The target is a macro domain-containing protein, with this sequence: MQFPTPPTGTIFVFGSNLAGRHGKGAALTAVRRHGAIPGQGEGLQGQSYGIPTKDERIATLSLDRIEWHVIRFVEFAIDNPQLRFFVTRIGCGLAGYDDDEIAPFFKDAPENCMLPAGWRS

The starting nanobody, numbered sequentially along its chain, was this: EVQLVESGGGLVQPGRSLTLSCAASGSDVSRYEMGWYRQAPGKQRELVAAILGGHTNHADSVKGRFTISRDNAKNSIYLQMNSLRPEDTALYYCARDPLGFPNLPYWGQGTQVTVSS

Every structure and binding outcome here was predicted by computer, and none was measured in an assay.

## Variant 1: G53R+N57F

Let's begin in the binder's CDR2, with G53R+N57F. G53 only grazed the target's E75, and N57 rested on the target's W68. With the starting design as the baseline, the pair raised predicted affinity and became the current lead.

R53 now lay against target E75 and formed salt bridges with E75 and D79, while F57 covered target R65 as well as W68. A positive charge beside acidic residues and a ring beside tryptophan both make chemical sense, so either could have helped.

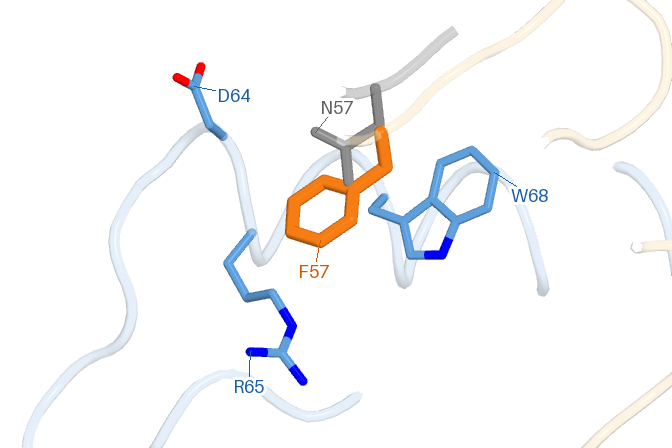
N57F is shown beside target D64, R65 and W68, with the old side chain gray, the new one orange and the target's residues blue. Only one of the repeated predictions is pictured each time, with dashes for its possible hydrogen bonds; the text counts only contacts that most of the models share.

## Variant 2: H55R+H58Y

Staying in CDR2, we come to H55R+H58Y. H55 leaned on target I71, and H58 had no lasting contact. Within the current lead, this change decreased computed affinity and was dropped.

R55 kept the contact with target I71 and paired with D108, but it also approached the target's positive K107. Y58 found no partner. Repulsion may have offset the new salt bridge.

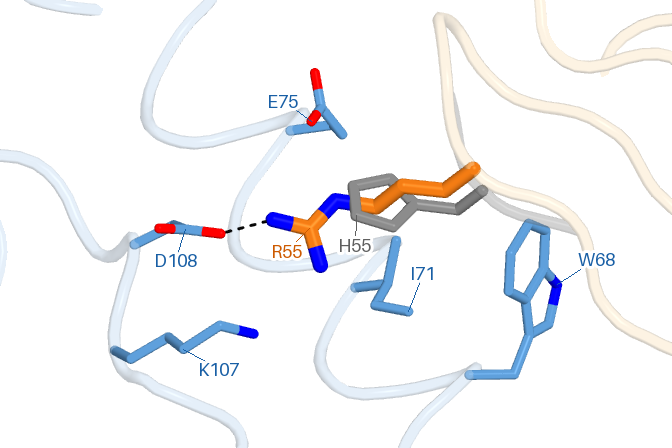
H55R is shown with target I71, K107 and D108.

## Variant 3: H55Y+H58Y+P102F

H55Y+H58Y+P102F changed the same histidines, one on target I71 and one free, along with a CDR3 proline that sat against target F76. When introduced into the current lead, these mutations severely impaired predicted binding.

The binder could not be placed reliably, so we have no new contacts to read. Larger rings may have crowded the interface at position 55 or 102.

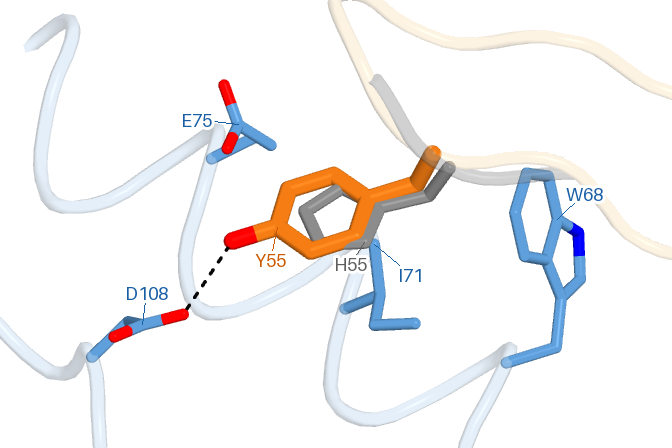
H55Y appears among target W68, I71, E75 and D108.

## Variant 4: A50F+H55Y+F57V

A50F+H55Y+F57V altered CDR2 where it faced a target helix: A50 touched the target's W68, H55 its I71, and F57 its R65 and W68. The prediction was that, if these mutations were made in the current lead, binding would be badly compromised.

No dependable complex emerged. Added bulk at positions 50 and 55, or the lost ring at 57, could have spoiled the fit.

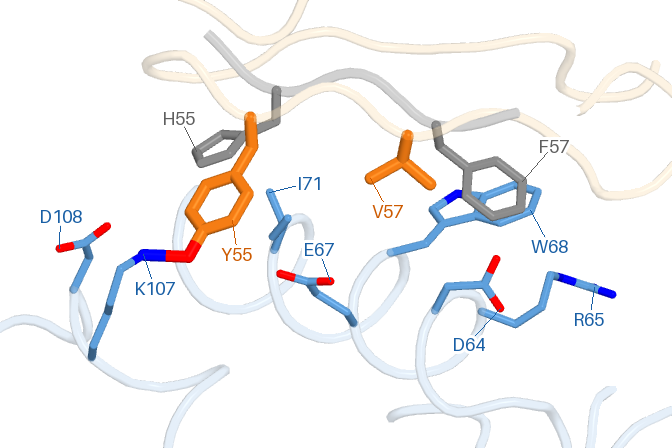
H55Y and F57V are shown near target R65, W68 and I71.

## Variant 5: H55R+P102F

Next, H55R+P102F replaced the binder residues lying on target I71 and F76. Applied to the current lead, the pair was predicted to be detrimental to binding.

R55 stayed on target I71 and made salt bridges with E75 and D108, while F102 lost the proline's contact. No repulsion from target K107 appeared this time, so that cannot be a general explanation for arginine here. Losing either the histidine's fit or the proline's packing may have mattered.

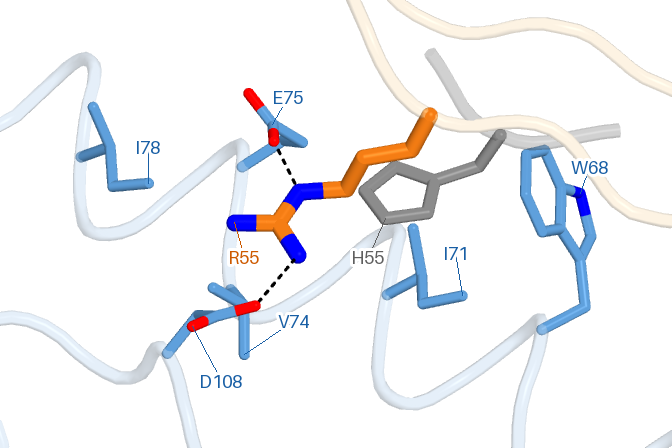
H55R is drawn with target I71, E75 and D108.

## Variant 6: L52I+R53H

Now consider L52I+R53H in CDR2. L52 nestled among target W68, R72 and E75, and R53 paired with target E75 and D79. Taking the current lead as the baseline, these mutations lowered modelled affinity.

I52 no longer reached target R72. H53 hydrogen-bonded to target E75, but the salt bridges were gone. Isoleucine branches closer to the backbone, and histidine is shorter than arginine and usually neutral, so both were plausibly poorer matches for this helix.

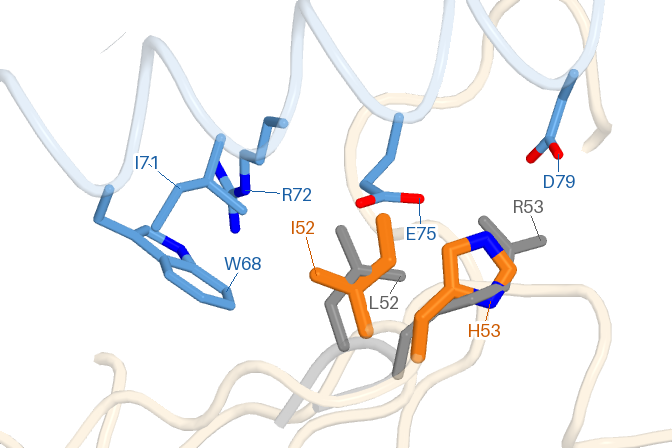
L52I and R53H are shown with target W68, R72, E75 and D79.

## Variant 7: E33W+H55W+F101Y

E33W+H55W+F101Y involved all three CDRs. E33 lay on target W68 and formed a salt bridge with R72, H55 touched target I71, and F101 skimmed target G43 and L44. Within the current lead, the change sharply decreased predicted affinity.

The binding arrangement was too uncertain to interpret. Tryptophan removed the charge at 33 and added bulk at both 33 and 55, which are reasonable suspects, but we cannot separate the three mutations.

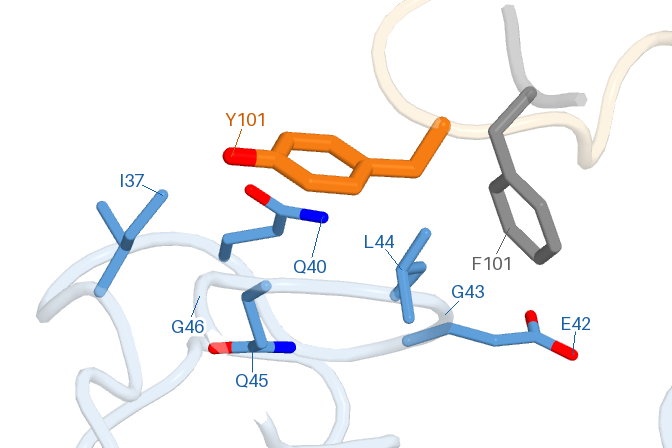
F101Y is shown near target G43 and L44, with the variant laid onto the earlier design's pose.

## Variant 8: H55Y+P102F

H55Y+P102F repeated variant 3 without H58Y, again replacing the residues on target I71 and F76. Introduced into the current lead, it greatly impaired computed binding.

Once more there was no trustworthy placement, so that loss did not require H58Y. P102F had done less harm alongside arginine at 55, which suggests that tyrosine fitted that position especially poorly.

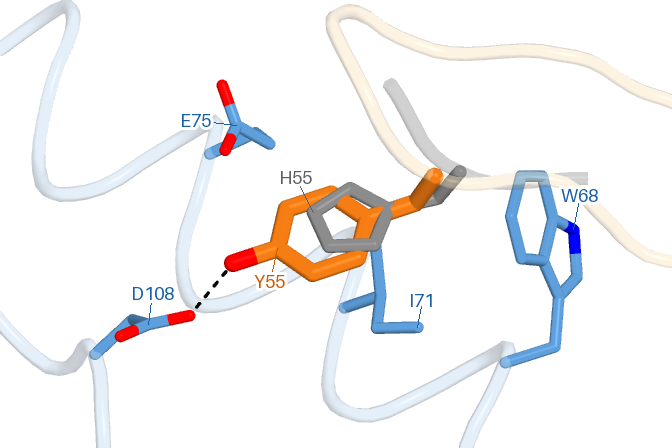
H55Y is pictured beside target W68, I71, E75 and D108.

## Variant 9: D28P+F101Y+N103G

In D28P+F101Y+N103G, neither D28 in CDR1 nor N103 in CDR3 had a regular partner, and F101 only brushed target G43 and L44. If these mutations were made, the prediction ran, binding would be improved over the current lead. All three were carried forward.

Y101 settled against target G43, Y49 and F76 and hydrogen-bonded to Y49. Tyrosine's hydroxyl offers a natural explanation. P28 and G103 made no stable contacts, but they could have contributed by reshaping their loops.

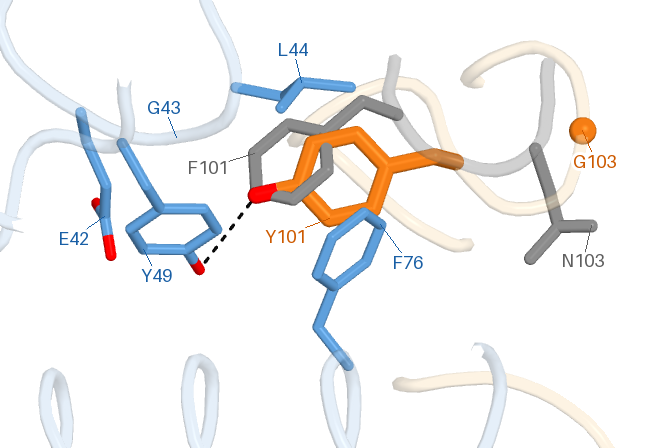
F101Y and N103G are shown with target G43, Y49 and F76.

## Variant 10: I51L+L99D

I51L+L99D changed a CDR2 residue at the fringe of target W68 and a CDR3 leucine lying against target E42 and R72. Applied to the current lead, it was expected to harm binding.

L51 remained peripheral. D99 gained a salt bridge with target R72 but sat near the negative E42, and the binder's framework Y37 lost its hydrogen bond to R72. Those costs may have outweighed the new attraction.

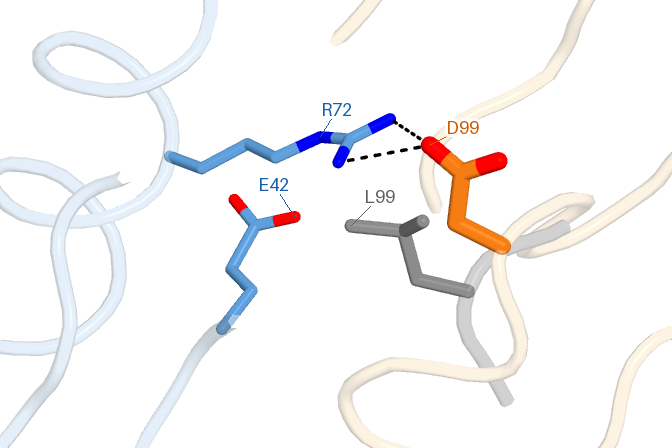
L99D is shown with target E42 and R72, the old binder laid onto the new pose.

## Variant 11: F57R+Y101N

F57R+Y101N exchanged two rings for polar side chains. F57 had covered target R65 and W68, and Y101 had engaged target G43, Y49 and F76. Relative to the current lead, the pair lowered predicted affinity.

R57 kept its packing and paired with target D64, though close to the positive R65. N101 made only glancing contact with the target loop around G43. The lost tyrosine contacts and the charge repulsion were both likely contributors.

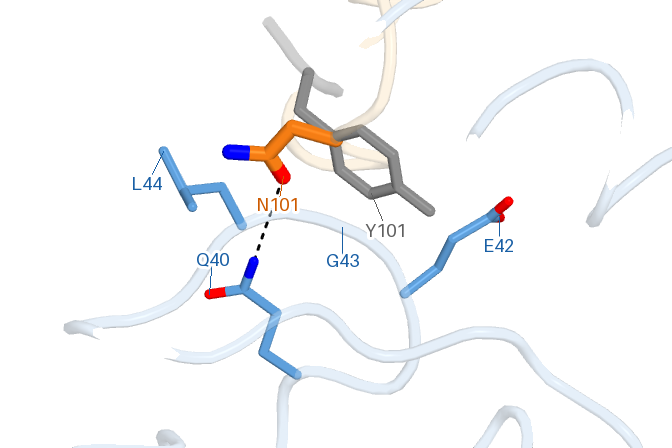
Y101N appears near target Q40, E42, G43 and L44, with the old binder superimposed on the new pose.

## Variant 12: H55R+Y101F

H55R+Y101F replaced the histidine on target I71 and removed the hydroxyl from the tyrosine bonded to target Y49. Within the current lead, this change decreased modelled affinity by a wide margin.

R55 again formed salt bridges with target E75 and D108. F101 still touched target G43 and Y49, but without the hydrogen bond or the F76 contact. The added charge pairs apparently could not make up for what was lost.

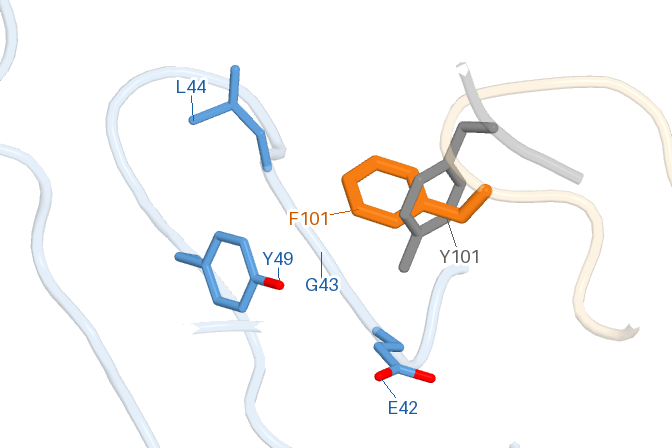
Y101F is drawn with target G43, L44 and Y49, the old binder overlaid on the new pose.

## Variant 13: P28T+Y101F+P105A

P28T+Y101F+P105A changed two binder prolines with no consistent target contact, plus the tyrosine on target G43, Y49 and F76. When introduced into the current lead, the set strongly impaired predicted binding.

F101 lay against target L44 and F76, having left Y49, while T28 and A105 stayed unengaged. That points toward position 101, although removing prolines could also have loosened the loops.

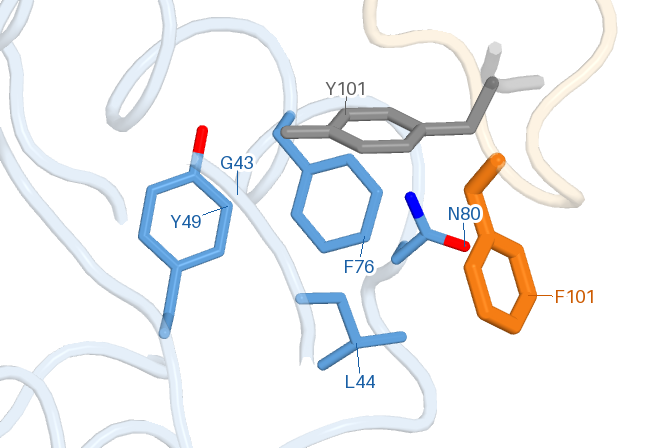
Y101F is shown among target G43, L44, Y49 and F76.

## Variant 14: E33D+F57M+L99T

With E33D+F57M+L99T, we return to the target's helix. E33 had contacted target W68 and R72, F57 target R65 and W68, and L99 target E42 and R72. Were these mutations made in the current lead, binding was expected to be compromised.

D33 kept the salt bridge to target R72 but no longer reached W68, and M57 retained the phenylalanine's partners. Target R72 gained bonds from binder T99 and D97 while losing the one from Y37. Extra polar contacts perhaps failed to replace the packing of larger side chains.

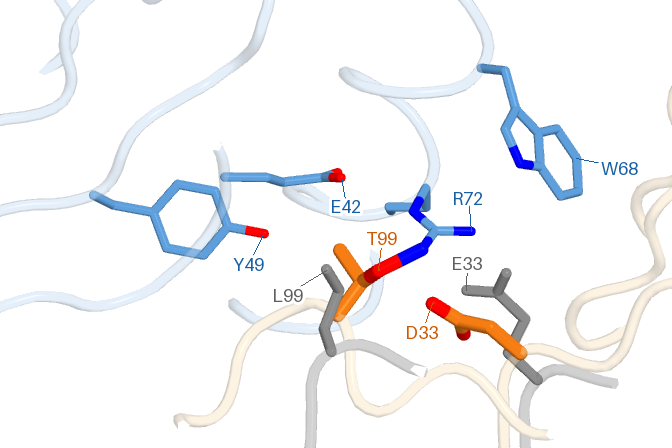
L99T and E33D are shown with target E42, W68 and R72.

## Variant 15: H58Y+Y101F+G103N

In H58Y+Y101F+G103N, only Y101 had been steadily engaged, with target G43, Y49 and F76. Applied to the current lead, the combination was predicted to be highly detrimental to binding.

F101 rested on target E42, G43 and Y49 without a hydrogen bond, and neither Y58 nor N103 gained a partner. The missing hydroxyl was again a plausible cause.

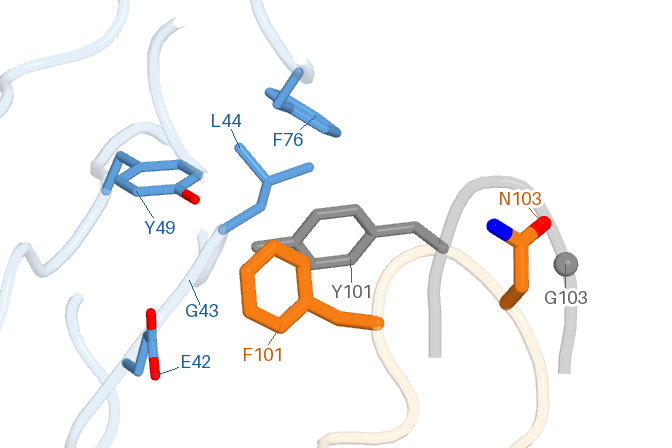
Y101F and G103N appear beside target E42, G43, Y49 and F76.

## Variant 16: H58Y+Y101F

H58Y+Y101F left G103 alone, changing just the free histidine and the tyrosine bonded to target Y49. With the current lead as the baseline, it lowered computed affinity steeply.

F101 moved onto target L44 and kept F76, and Y58 remained out of contact. Every Y101F variant of this lead had lost the bond to target Y49 and fared much worse. That implicates the hydroxyl, even though the mutation never came alone.

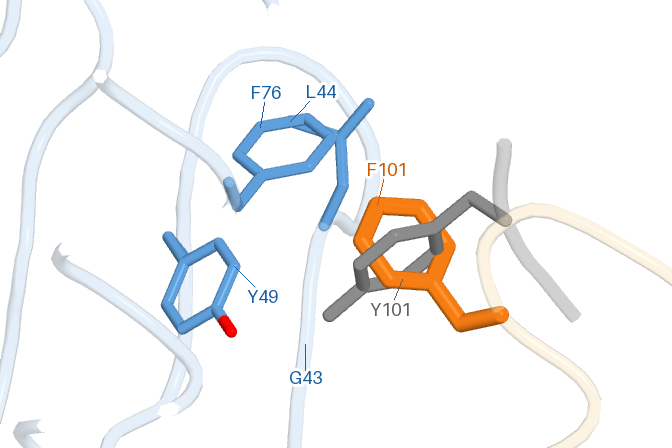
Y101F is pictured with target G43, L44, Y49 and F76.

## Variant 17: D97V+G103N

D97V+G103N changed two CDR3 residues, neither in sustained contact with the target. Within the current lead, the change greatly increased predicted affinity, and this variant took its place.

The binder shifted on the target. V97 only grazed target R72, and N103 met target Q40. Elsewhere, binder L52, H55 and P98 gained contacts with target R72, W68 and F3, respectively, while L99 left target E42 and R72. The mutated residues' own contacts hardly explain so large a gain. Removing a charge and a flexible glycine may have favored a different loop shape.

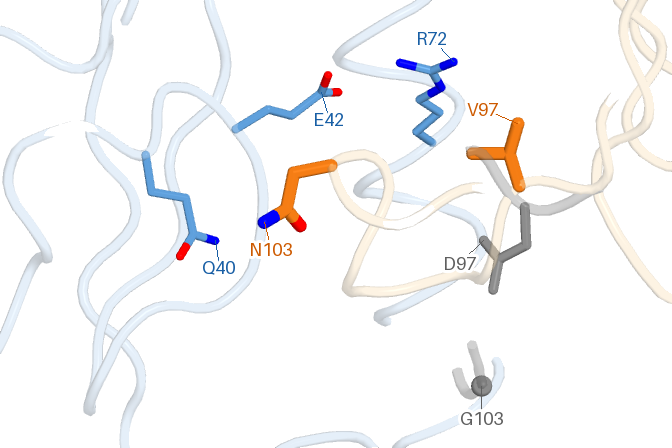
G103N and D97V are shown with target Q40, E42 and R72, the old binder laid onto the new pose.

## Variant 18: E33M+Y106F

Now take E33M+Y106F. E33 in CDR1 had a hydrogen bond to target W68 and a salt bridge with R72, and Y106 in CDR3 lay on target M1 and F3. When introduced into the current lead, the pair severely impaired modelled binding.

M33 still touched target W68 and R72 but made neither polar interaction, and F106 slipped out of contact. Similar size was apparently no substitute for a polar group, at one position or both.

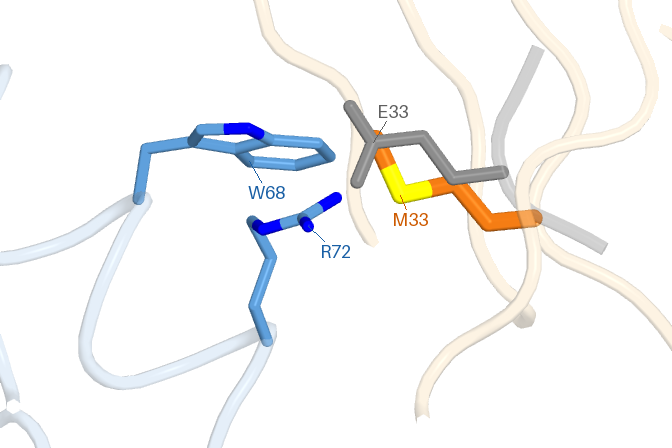
E33M is shown beside target W68 and R72.

## Variant 19: Y101F+L104F

Y101F+L104F altered CDR3 where Y101 now touched target F3, P4 and L44, and L104 touched target M1 and F3. If these mutations were made, predicted binding would stay about level with the current lead. They were not kept.

F101 held only target L44, F104 brushed target Q40, and neighboring CDR3 contacts fell away, so the contacts do not explain the tie. The hydroxyl may have mattered less because Y101 no longer bonded to target Y49.

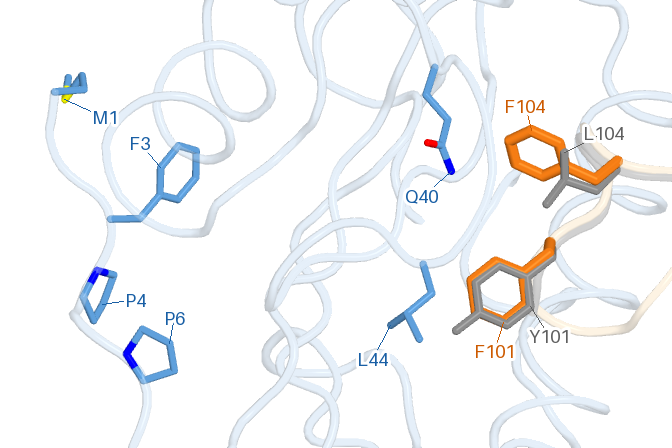
Y101F and L104F are drawn with target M1, F3, P4, Q40 and L44.

## The design and its lessons

The best design overall was variant 17, which carried D28P+G53R+N57F+D97V+F101Y and was predicted to bind far better than the start, with a confidently modelled interface. Here is its sequence: EVQLVESGGGLVQPGRSLTLSCAASGSPVSRYEMGWYRQAPGKQRELVAAILRGHTFHADSVKGRFTISRDNAKNSIYLQMNSLRPEDTALYYCARVPLGYPNLPYWGQGTQVTVSS

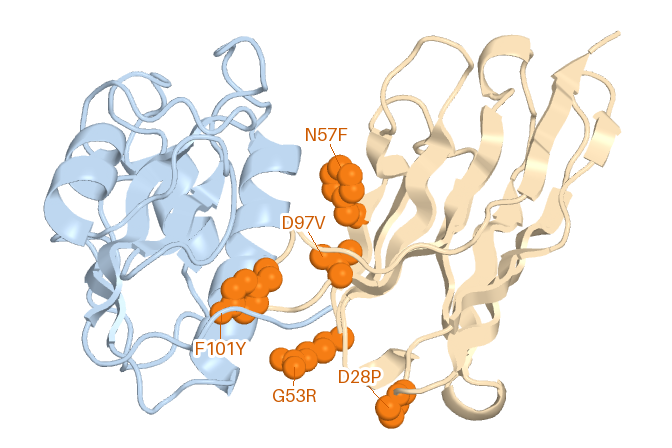
The whole final complex is shown with the target pale blue, the binder pale orange and the side chains that differ from the start as orange spheres.

So what did this target want? Along its helix, the predictions favored packing around W68 together with matched charges. On the binder, that meant glutamate at 33 and tyrosine at 37 for target R72, arginine at 53 for target E75 and D79, and a snug surface of A50, L52, H55 and F57.

In CDR3, they favored valine at 97 together with asparagine at 103. In that arrangement, binder P98, Y101, L104 and Y106 gathered around target F3, L99 lay on target E75 and F76, P102 met target E42, G43 and R72, and the G100 backbone bonded to target L44. Tyrosine at 101 seemed most valuable when it could reach target Y49.

They disfavored variants with larger residues at 55, especially aromatics, and those that gave up the glutamate at 33 or put an acid at 99 beside target E42. Because the mutations came in groups, each of these preferences is an inference. Across the series, though, the predictions favored preserving a close fit over trading it for another salt bridge.